# Fitting a minibinder to an Actinomycetota toxin

The surface this binder covers is a patch of beta strands, rich in aromatic and aliphatic side chains. Around it lie a polar loop, a turn with two prolines, and the target's N-terminus. The target is a toxin from Actinomycetota, or possibly one domain of it, and the binder is a helical protein of 94 residues. All structures and binding changes here come from computation, not from laboratory measurement.

Target: MAIEWATSADKHGIDRDDALHAIENAVYVEQEFDEPRVPGHSKPWLFIGPPRTLGGPLLEVMVEIVPPRGMVVFHVMQARQKHLDRMKDQP

Starting binder: MMNRAERRRAEKAMLKEFLRLVVLLGQHRADPDVDPDAFQRLVERSQRAVERWAALRLRAAPSPIRIMRQQIAEAKARIREVRRERGLPPPPDS

Predicted structure:
């Protein structure tokens, strides 16, 4: 599966394999949760999920669904409380 | 009728399948040397996935279905373009 990684995705030093693990094993997904990152891009999705290390802190991963090249991951870091709070309002 | 745990598993499976199909459709659409028959089979696979997701009435399915229908339409247009450029017969309607 070809996934593109914006340079911003590396900003917080999270291993890309942990970000992929978090996407594939997400405990929470919010589709189209925010405005487009760049004019003309699709609204991003938010994934909250675990890293590969059992018991490790949850990660937040933000992804654009982009047709020509597939997905672009543009944000990865340890999940912040403001996004963890979204899980409490889950329908 | 699925229970809550079964529904969550089905939604997780749908999302994994959706993400994989979006990537594959995008790769094929962008490939100047794409095999239009292989691309057509991927389109048909994608159509069947949408039908399954819709039949399950999953709460998480509306956006994946909408996006996938758009991607399928773009893929069909690209397949017709490729076949025309190479002098191949058009694919069946659908």
């Amino acid at each position: 599966m070809a996934i593109e990684w914006a340079t911003s995705a590396d900003k917080h030093g999270i291993d890309r394999d942990d970000a992929l693990h978090a996407i594939e094993n997400a405990v929470y997904v919010e589709q189209e949760f925010d405005e487009p990152r760049v004019p003309g891009h699709s609204k991003p999705w938010l994934f909250i999920g675990p890293p590969r290390t059992l018991g490790g802190p949850l990660l937040e991963v933000m992804v654009e669904i982009v047709p020509p090249r597939g997905m672009v991951v543009f944000h990865v870091m340890q999940a912040r409380q403001k996004h963890l709070d979204r899980m409490k309002d889950q329908p | 009728m699925m229970n809550r745990a079964e529904r969550r598993r089905a939604e997780k499976a749908m999302l994994k399948e959706f993400l994989r199909l979006v990537v594959l459709l995008g790769q094929h659409r962008a490939d100047p040397d794409v095999d239009p028959d292989a691309f057509q089979r991927l389109v048909e696979r994608s159509q069947r996935a949408v039908e399954r997701w819709a039949a399950l009435r999953l709460r998480a399915a509306p956006s994946p279905i909408r996006i996938m229908r758009q991607q399928i339409a773009e893929a069909k247009a690209r397949i017709r373009e490729v076949r025309r450029e190479r002098g191949l017969p058009p694919p069946p309607d659908s």

In the starting model, the binder's first helix lays L15, F18, L19 and V22 across target V29, W45, F47, I65 and M71. Its third helix runs from target Q31 and E32 to the turn at P67. Each trial edits the current lead, meaning the best design so far.

## The third helix, from polar loop to proline turn

Problem 1. Is there any predicted binding penalty from I67K?

Solution. Yes, a large one. Binder I67 only grazes target W45 and I65, yet with lysine the binder cannot be placed reliably. A charge is probably costly beside these nonpolar side chains.

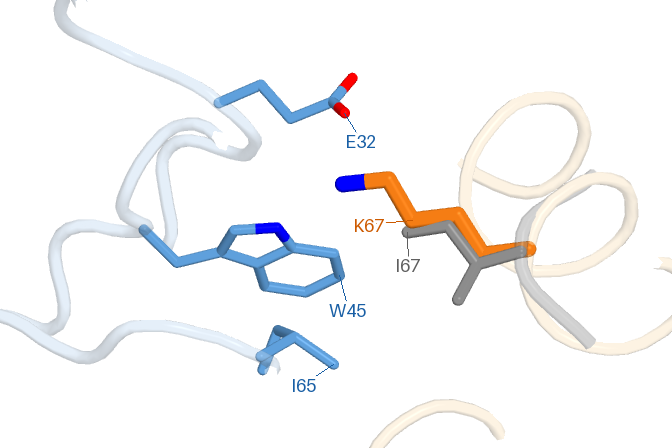
I67K beside target E32, W45 and I65, with the old side chain gray, the new one orange and target residues blue. Only one of the repeated predictions is pictured each time, with dashes for its possible hydrogen bonds; the text counts only contacts that most of the models share.

Problem 2. Is E74H modelled as a stronger or weaker binder than the current lead?

Solution. Much weaker. Binder E74 brushes target P67, while the histidine variant has no dependable pose. So slight a contact does not explain the loss.

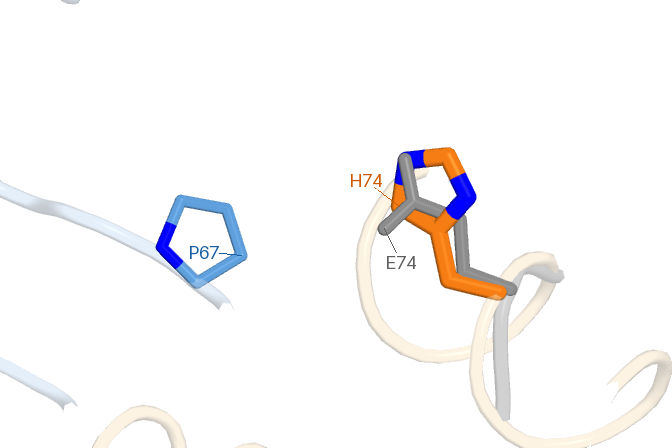
E74H near target P67.

Problem 3. After S63V, how well is this binder expected to bind?

Solution. Probably far better than before, and this variant becomes the current lead. Binder S63 hydrogen-bonds to target E32. Valine gives up that bond and rests against both E32 and W45 of the target. Covering the tryptophan with a nonpolar group plausibly outweighs a hydrogen bond that water can replace.

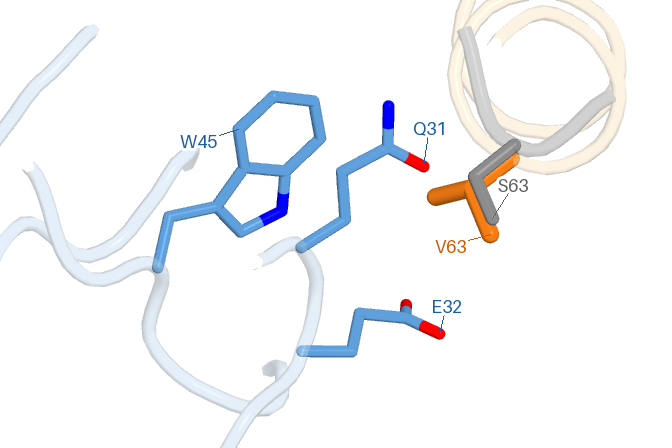
S63V with target Q31, E32 and W45.

Problem 4. Briefly, what is E74H predicted to do with V63 in place?

Solution. It impairs binding severely. The glutamate's faint contact with target P67 again gives way to an uncertain pose, so the valine does not rescue this edit.

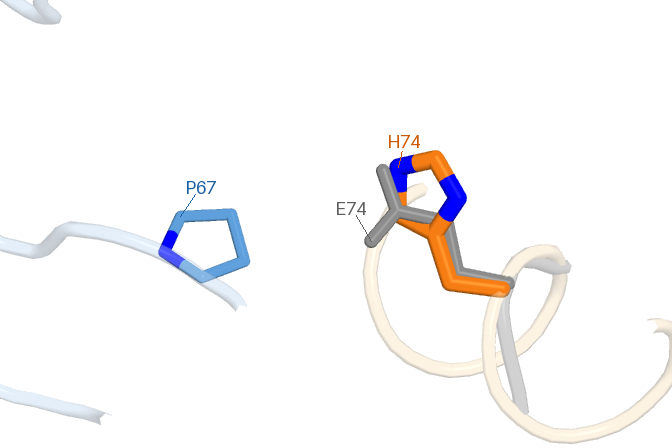
E74H beside target P67.

Problem 5. Does I67K strengthen the modelled binding of the current lead?

Solution. No, it weakens it greatly. Isoleucine still skims target W45 and I65, and lysine leaves the complex ill defined. The same result in both backgrounds suggests that this spot needs to stay nonpolar.

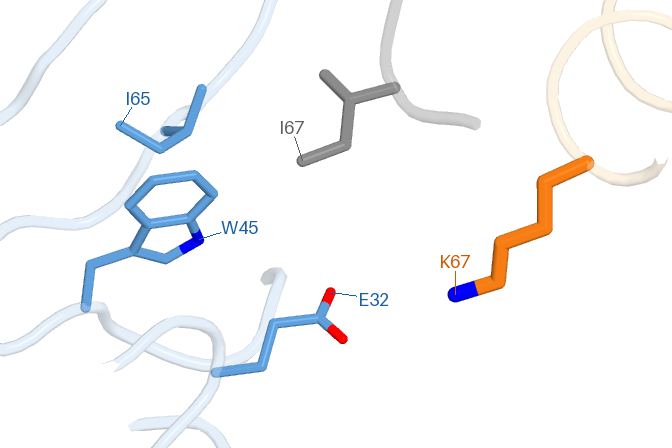
I67K with target E32, W45 and I65.

Problem 6. Your budget covers only variants expected to improve binding. Does P64W qualify?

Solution. It doesn't; predicted binding falls sharply. Binder P64, near the start of the helix, nestles against target Q31 and W45. Tryptophan yields no convincing pose, perhaps because its bulk cannot fit where the compact proline does.

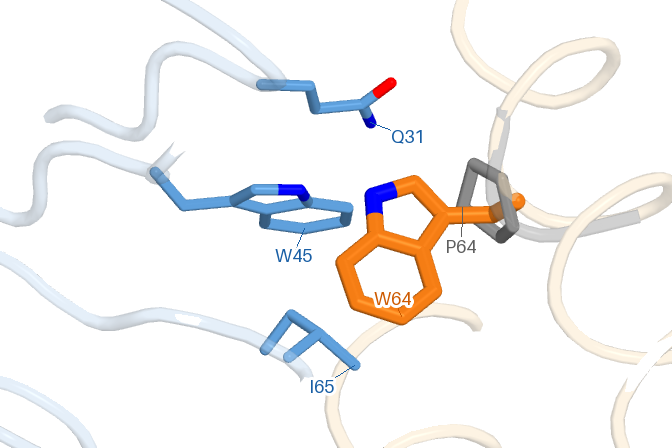
P64W with target Q31, W45 and I65.

Problem 7. Does V63K carry a computed binding penalty?

Solution. Yes, a heavy one. Valine leans on target E32 and W45, whereas lysine gives no trustworthy placement, although it could in principle pair with the glutamate. Taken together, serine, valine and lysine suggest a preference for a compact nonpolar side chain.

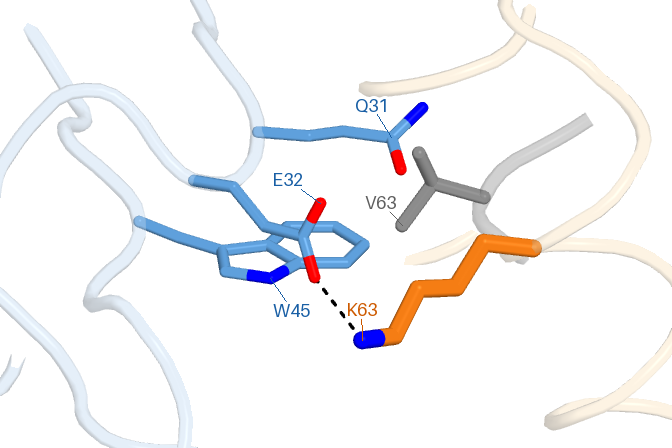
V63K with target Q31, E32 and W45.

## Around the proline turn

Problem 8. Should we expect G26A to bind more strongly or more weakly than the current lead?

Solution. Far more weakly. Binder G26, in the first helix, just reaches target P68, and adding a methyl group leaves the pose in doubt. Glycine may allow a close approach that a side chain obstructs.

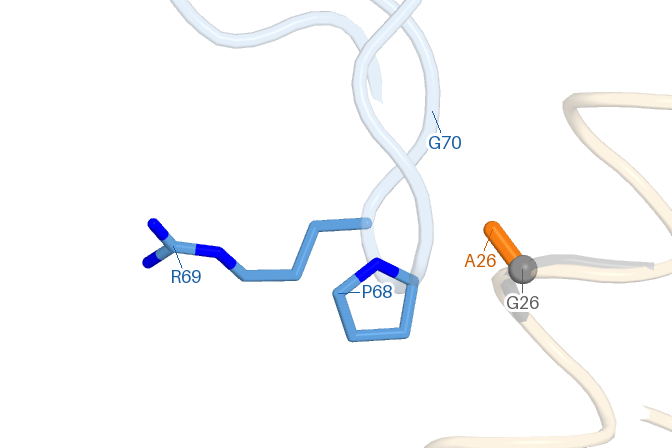
G26A near target P68, R69 and G70.

Problem 9. How does modelled binding fare after E74R?

Solution. It is probably much worse than before. The light touch of binder E74 on target P67 is replaced by no clear docking at all. Arginine and histidine both remove a negative charge, which may matter, but the contacts leave the cause open.

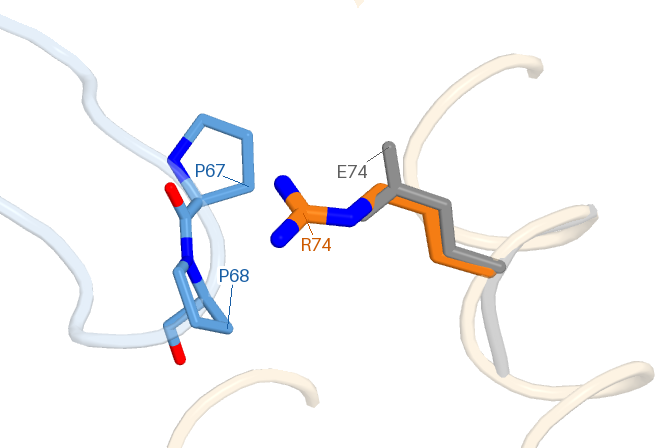
E74R near target P67 and P68.

Problem 10. In short, what does Q71F do to predicted binding?

Solution. It improves it greatly, and the current lead now carries S63V and Q71F. Binder Q71, in the third helix, meets only target P67. Phenylalanine spreads across target I65, V66, P67, P68 and G70, and its flat, nonpolar face likely suits the proline rings. Elsewhere, binder V22 gains contact with target G70, binder Q70 with target P67, and binder E74 with target P68.

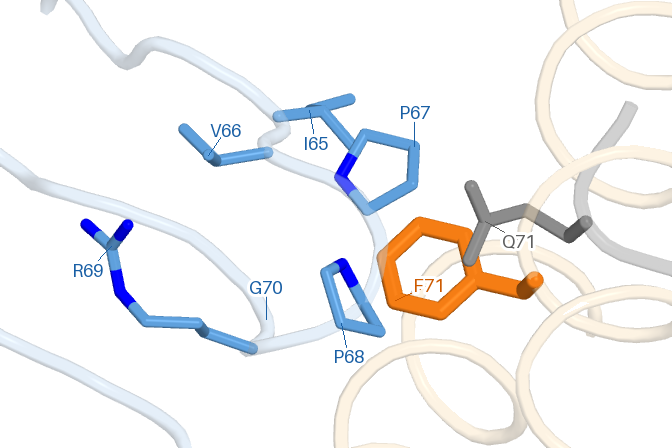
Q71F with target I65 through G70.

## Across the strands and their bordering loops

Problem 11. Is A60I predicted to strengthen binding?

Solution. No, it stays about the same, and the current lead keeps alanine. Either residue in this binder loop hydrogen-bonds to target Q31 through its backbone, which presumably makes the side chain less important.

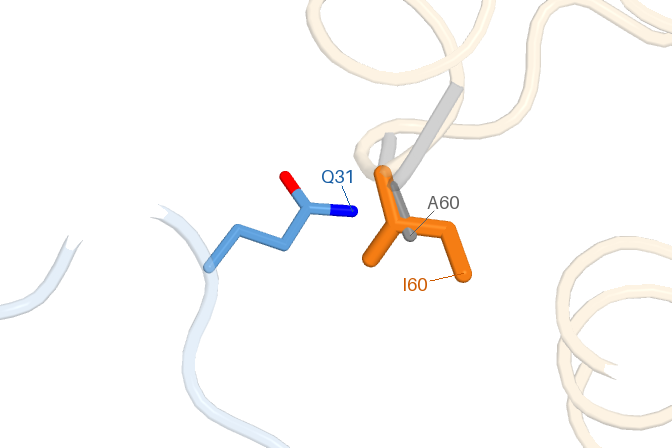
A60I beside target Q31.

Problem 12. If only predicted improvements earn funding, does F18I qualify?

Solution. No, computed binding drops steeply. Binder F18, in the first helix, lies against target W45 and I65, while isoleucine produces no credible pose. Being hydrophobic seems insufficient here, and the ring's reach and shape probably count.

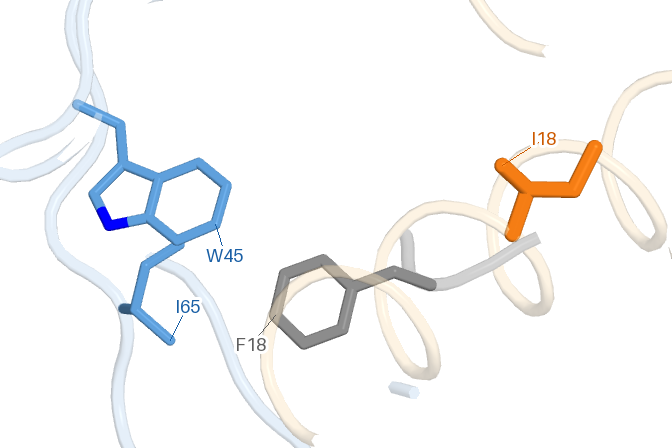
F18I with target W45 and I65.

Problem 13. Is any binding penalty expected from F71H?

Solution. Yes, a large one. Histidine keeps the phenylalanine's contacts with target P67 and P68 but loses I65, V66 and G70. Like glutamine, this smaller, more polar ring appears unable to cover the whole turn.

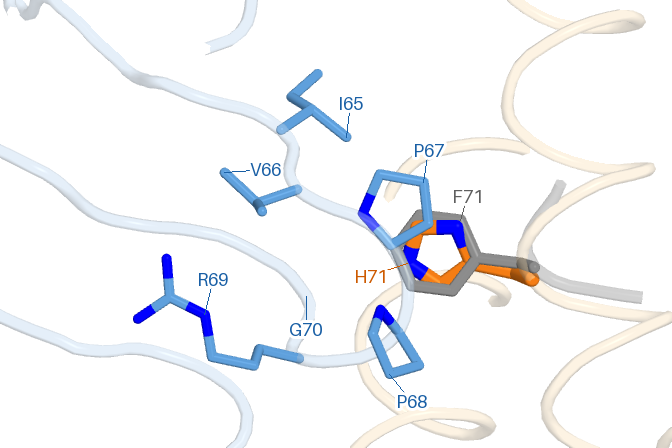
F71H with target I65 through G70.

## The first helix and the target's N-terminus

Problem 14. Does Q27W give a stronger or weaker predicted binder than the current lead?

Solution. A much weaker one. Binder Q27 sits against target A2, but tryptophan contacts target P67 instead, with the binder in a different pose. The large ring may be incompatible with the earlier arrangement.

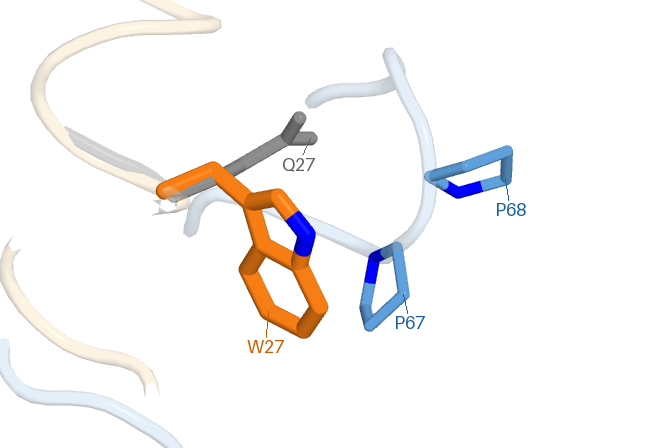
Q27W with target P67 and P68.

Problem 15. With G26Y, how well is the design expected to bind?

Solution. Probably far less well. Binder G26 now lightly touches target A2, P68 and R69, and tyrosine leaves no reliable pose. Since small alanine and large tyrosine both do poorly, lack of room is a reasonable inference.

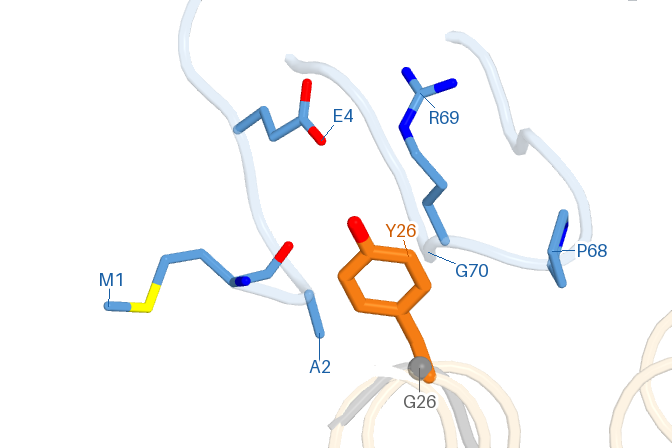
G26Y with target M1, A2, E4, P68, R69 and G70.

Problem 16. How does V23F affect computed binding?

Solution. Hardly at all, so the edit is not kept. Binder V23 contacts target I3, and phenylalanine adds target A2. The position evidently has room, but an extra contact need not bring a benefit.

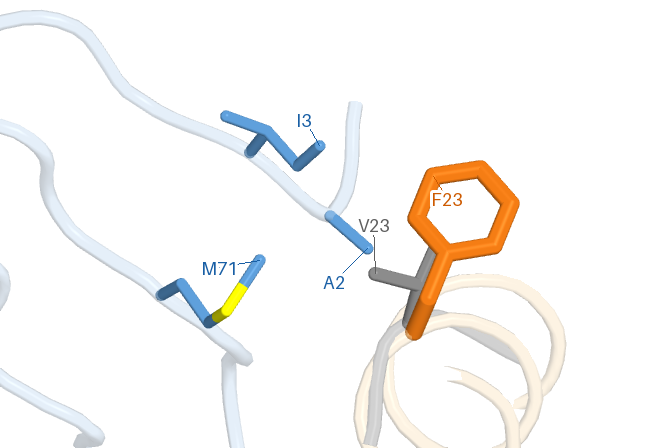
V23F with target A2, I3 and M71.

Problem 17. Does A13R strengthen the binder's modelled hold on the target?

Solution. No, it is about unchanged, and the current lead stands. Neither alanine nor arginine makes a lasting target contact here, which likely explains the indifference.

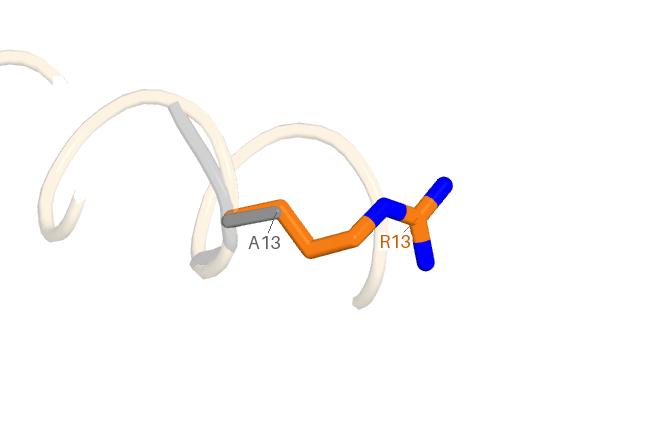
A13R, with no target residue close enough to be drawn.

## What this target wants

The best design carries S63V and Q71F. It has a confidently modelled interface and is predicted to bind far better than the starting binder.

Final binder: MMNRAERRRAEKAMLKEFLRLVVLLGQHRADPDVDPDAFQRLVERSQRAVERWAALRLRAAPVPIRIMRQFIAEAKARIREVRRERGLPPPPDS

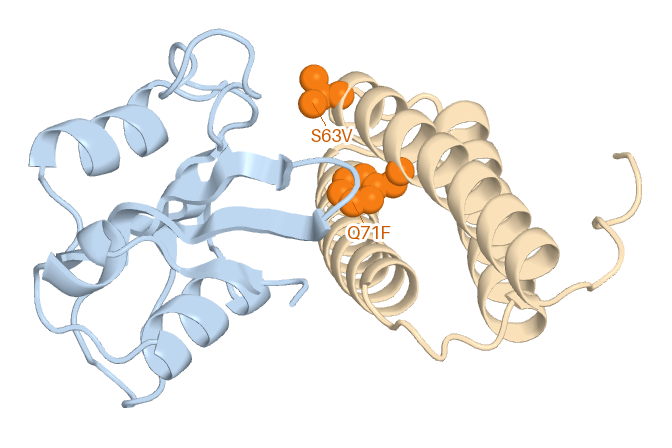
The final complex, with the target pale blue, the binder pale orange and the side chains from S63V and Q71F as orange spheres.

The predictions favor well-fitted nonpolar cover at two sites. Around target W45, they favor aromatic F18, compact V63 and P64, and aliphatic I67 on the binder. At the target's proline turn, they favor phenylalanine at binder position 71, glycine at 26 and, for unclear reasons, glutamate at 74. Binder L15, L19 and V22 add packing on the strands, and binder R66 forms a salt bridge with target E32, though no trial tests these residues.

The predictions argue against lysine at binder positions 63 and 67, tryptophan at 27 and 64, histidine or arginine at 74, and adding a side chain at 26. They also disfavor trading F18 for isoleucine or F71 for histidine. Binder positions 13, 23 and 60 accept the larger residues tried, with no expected gain in binding.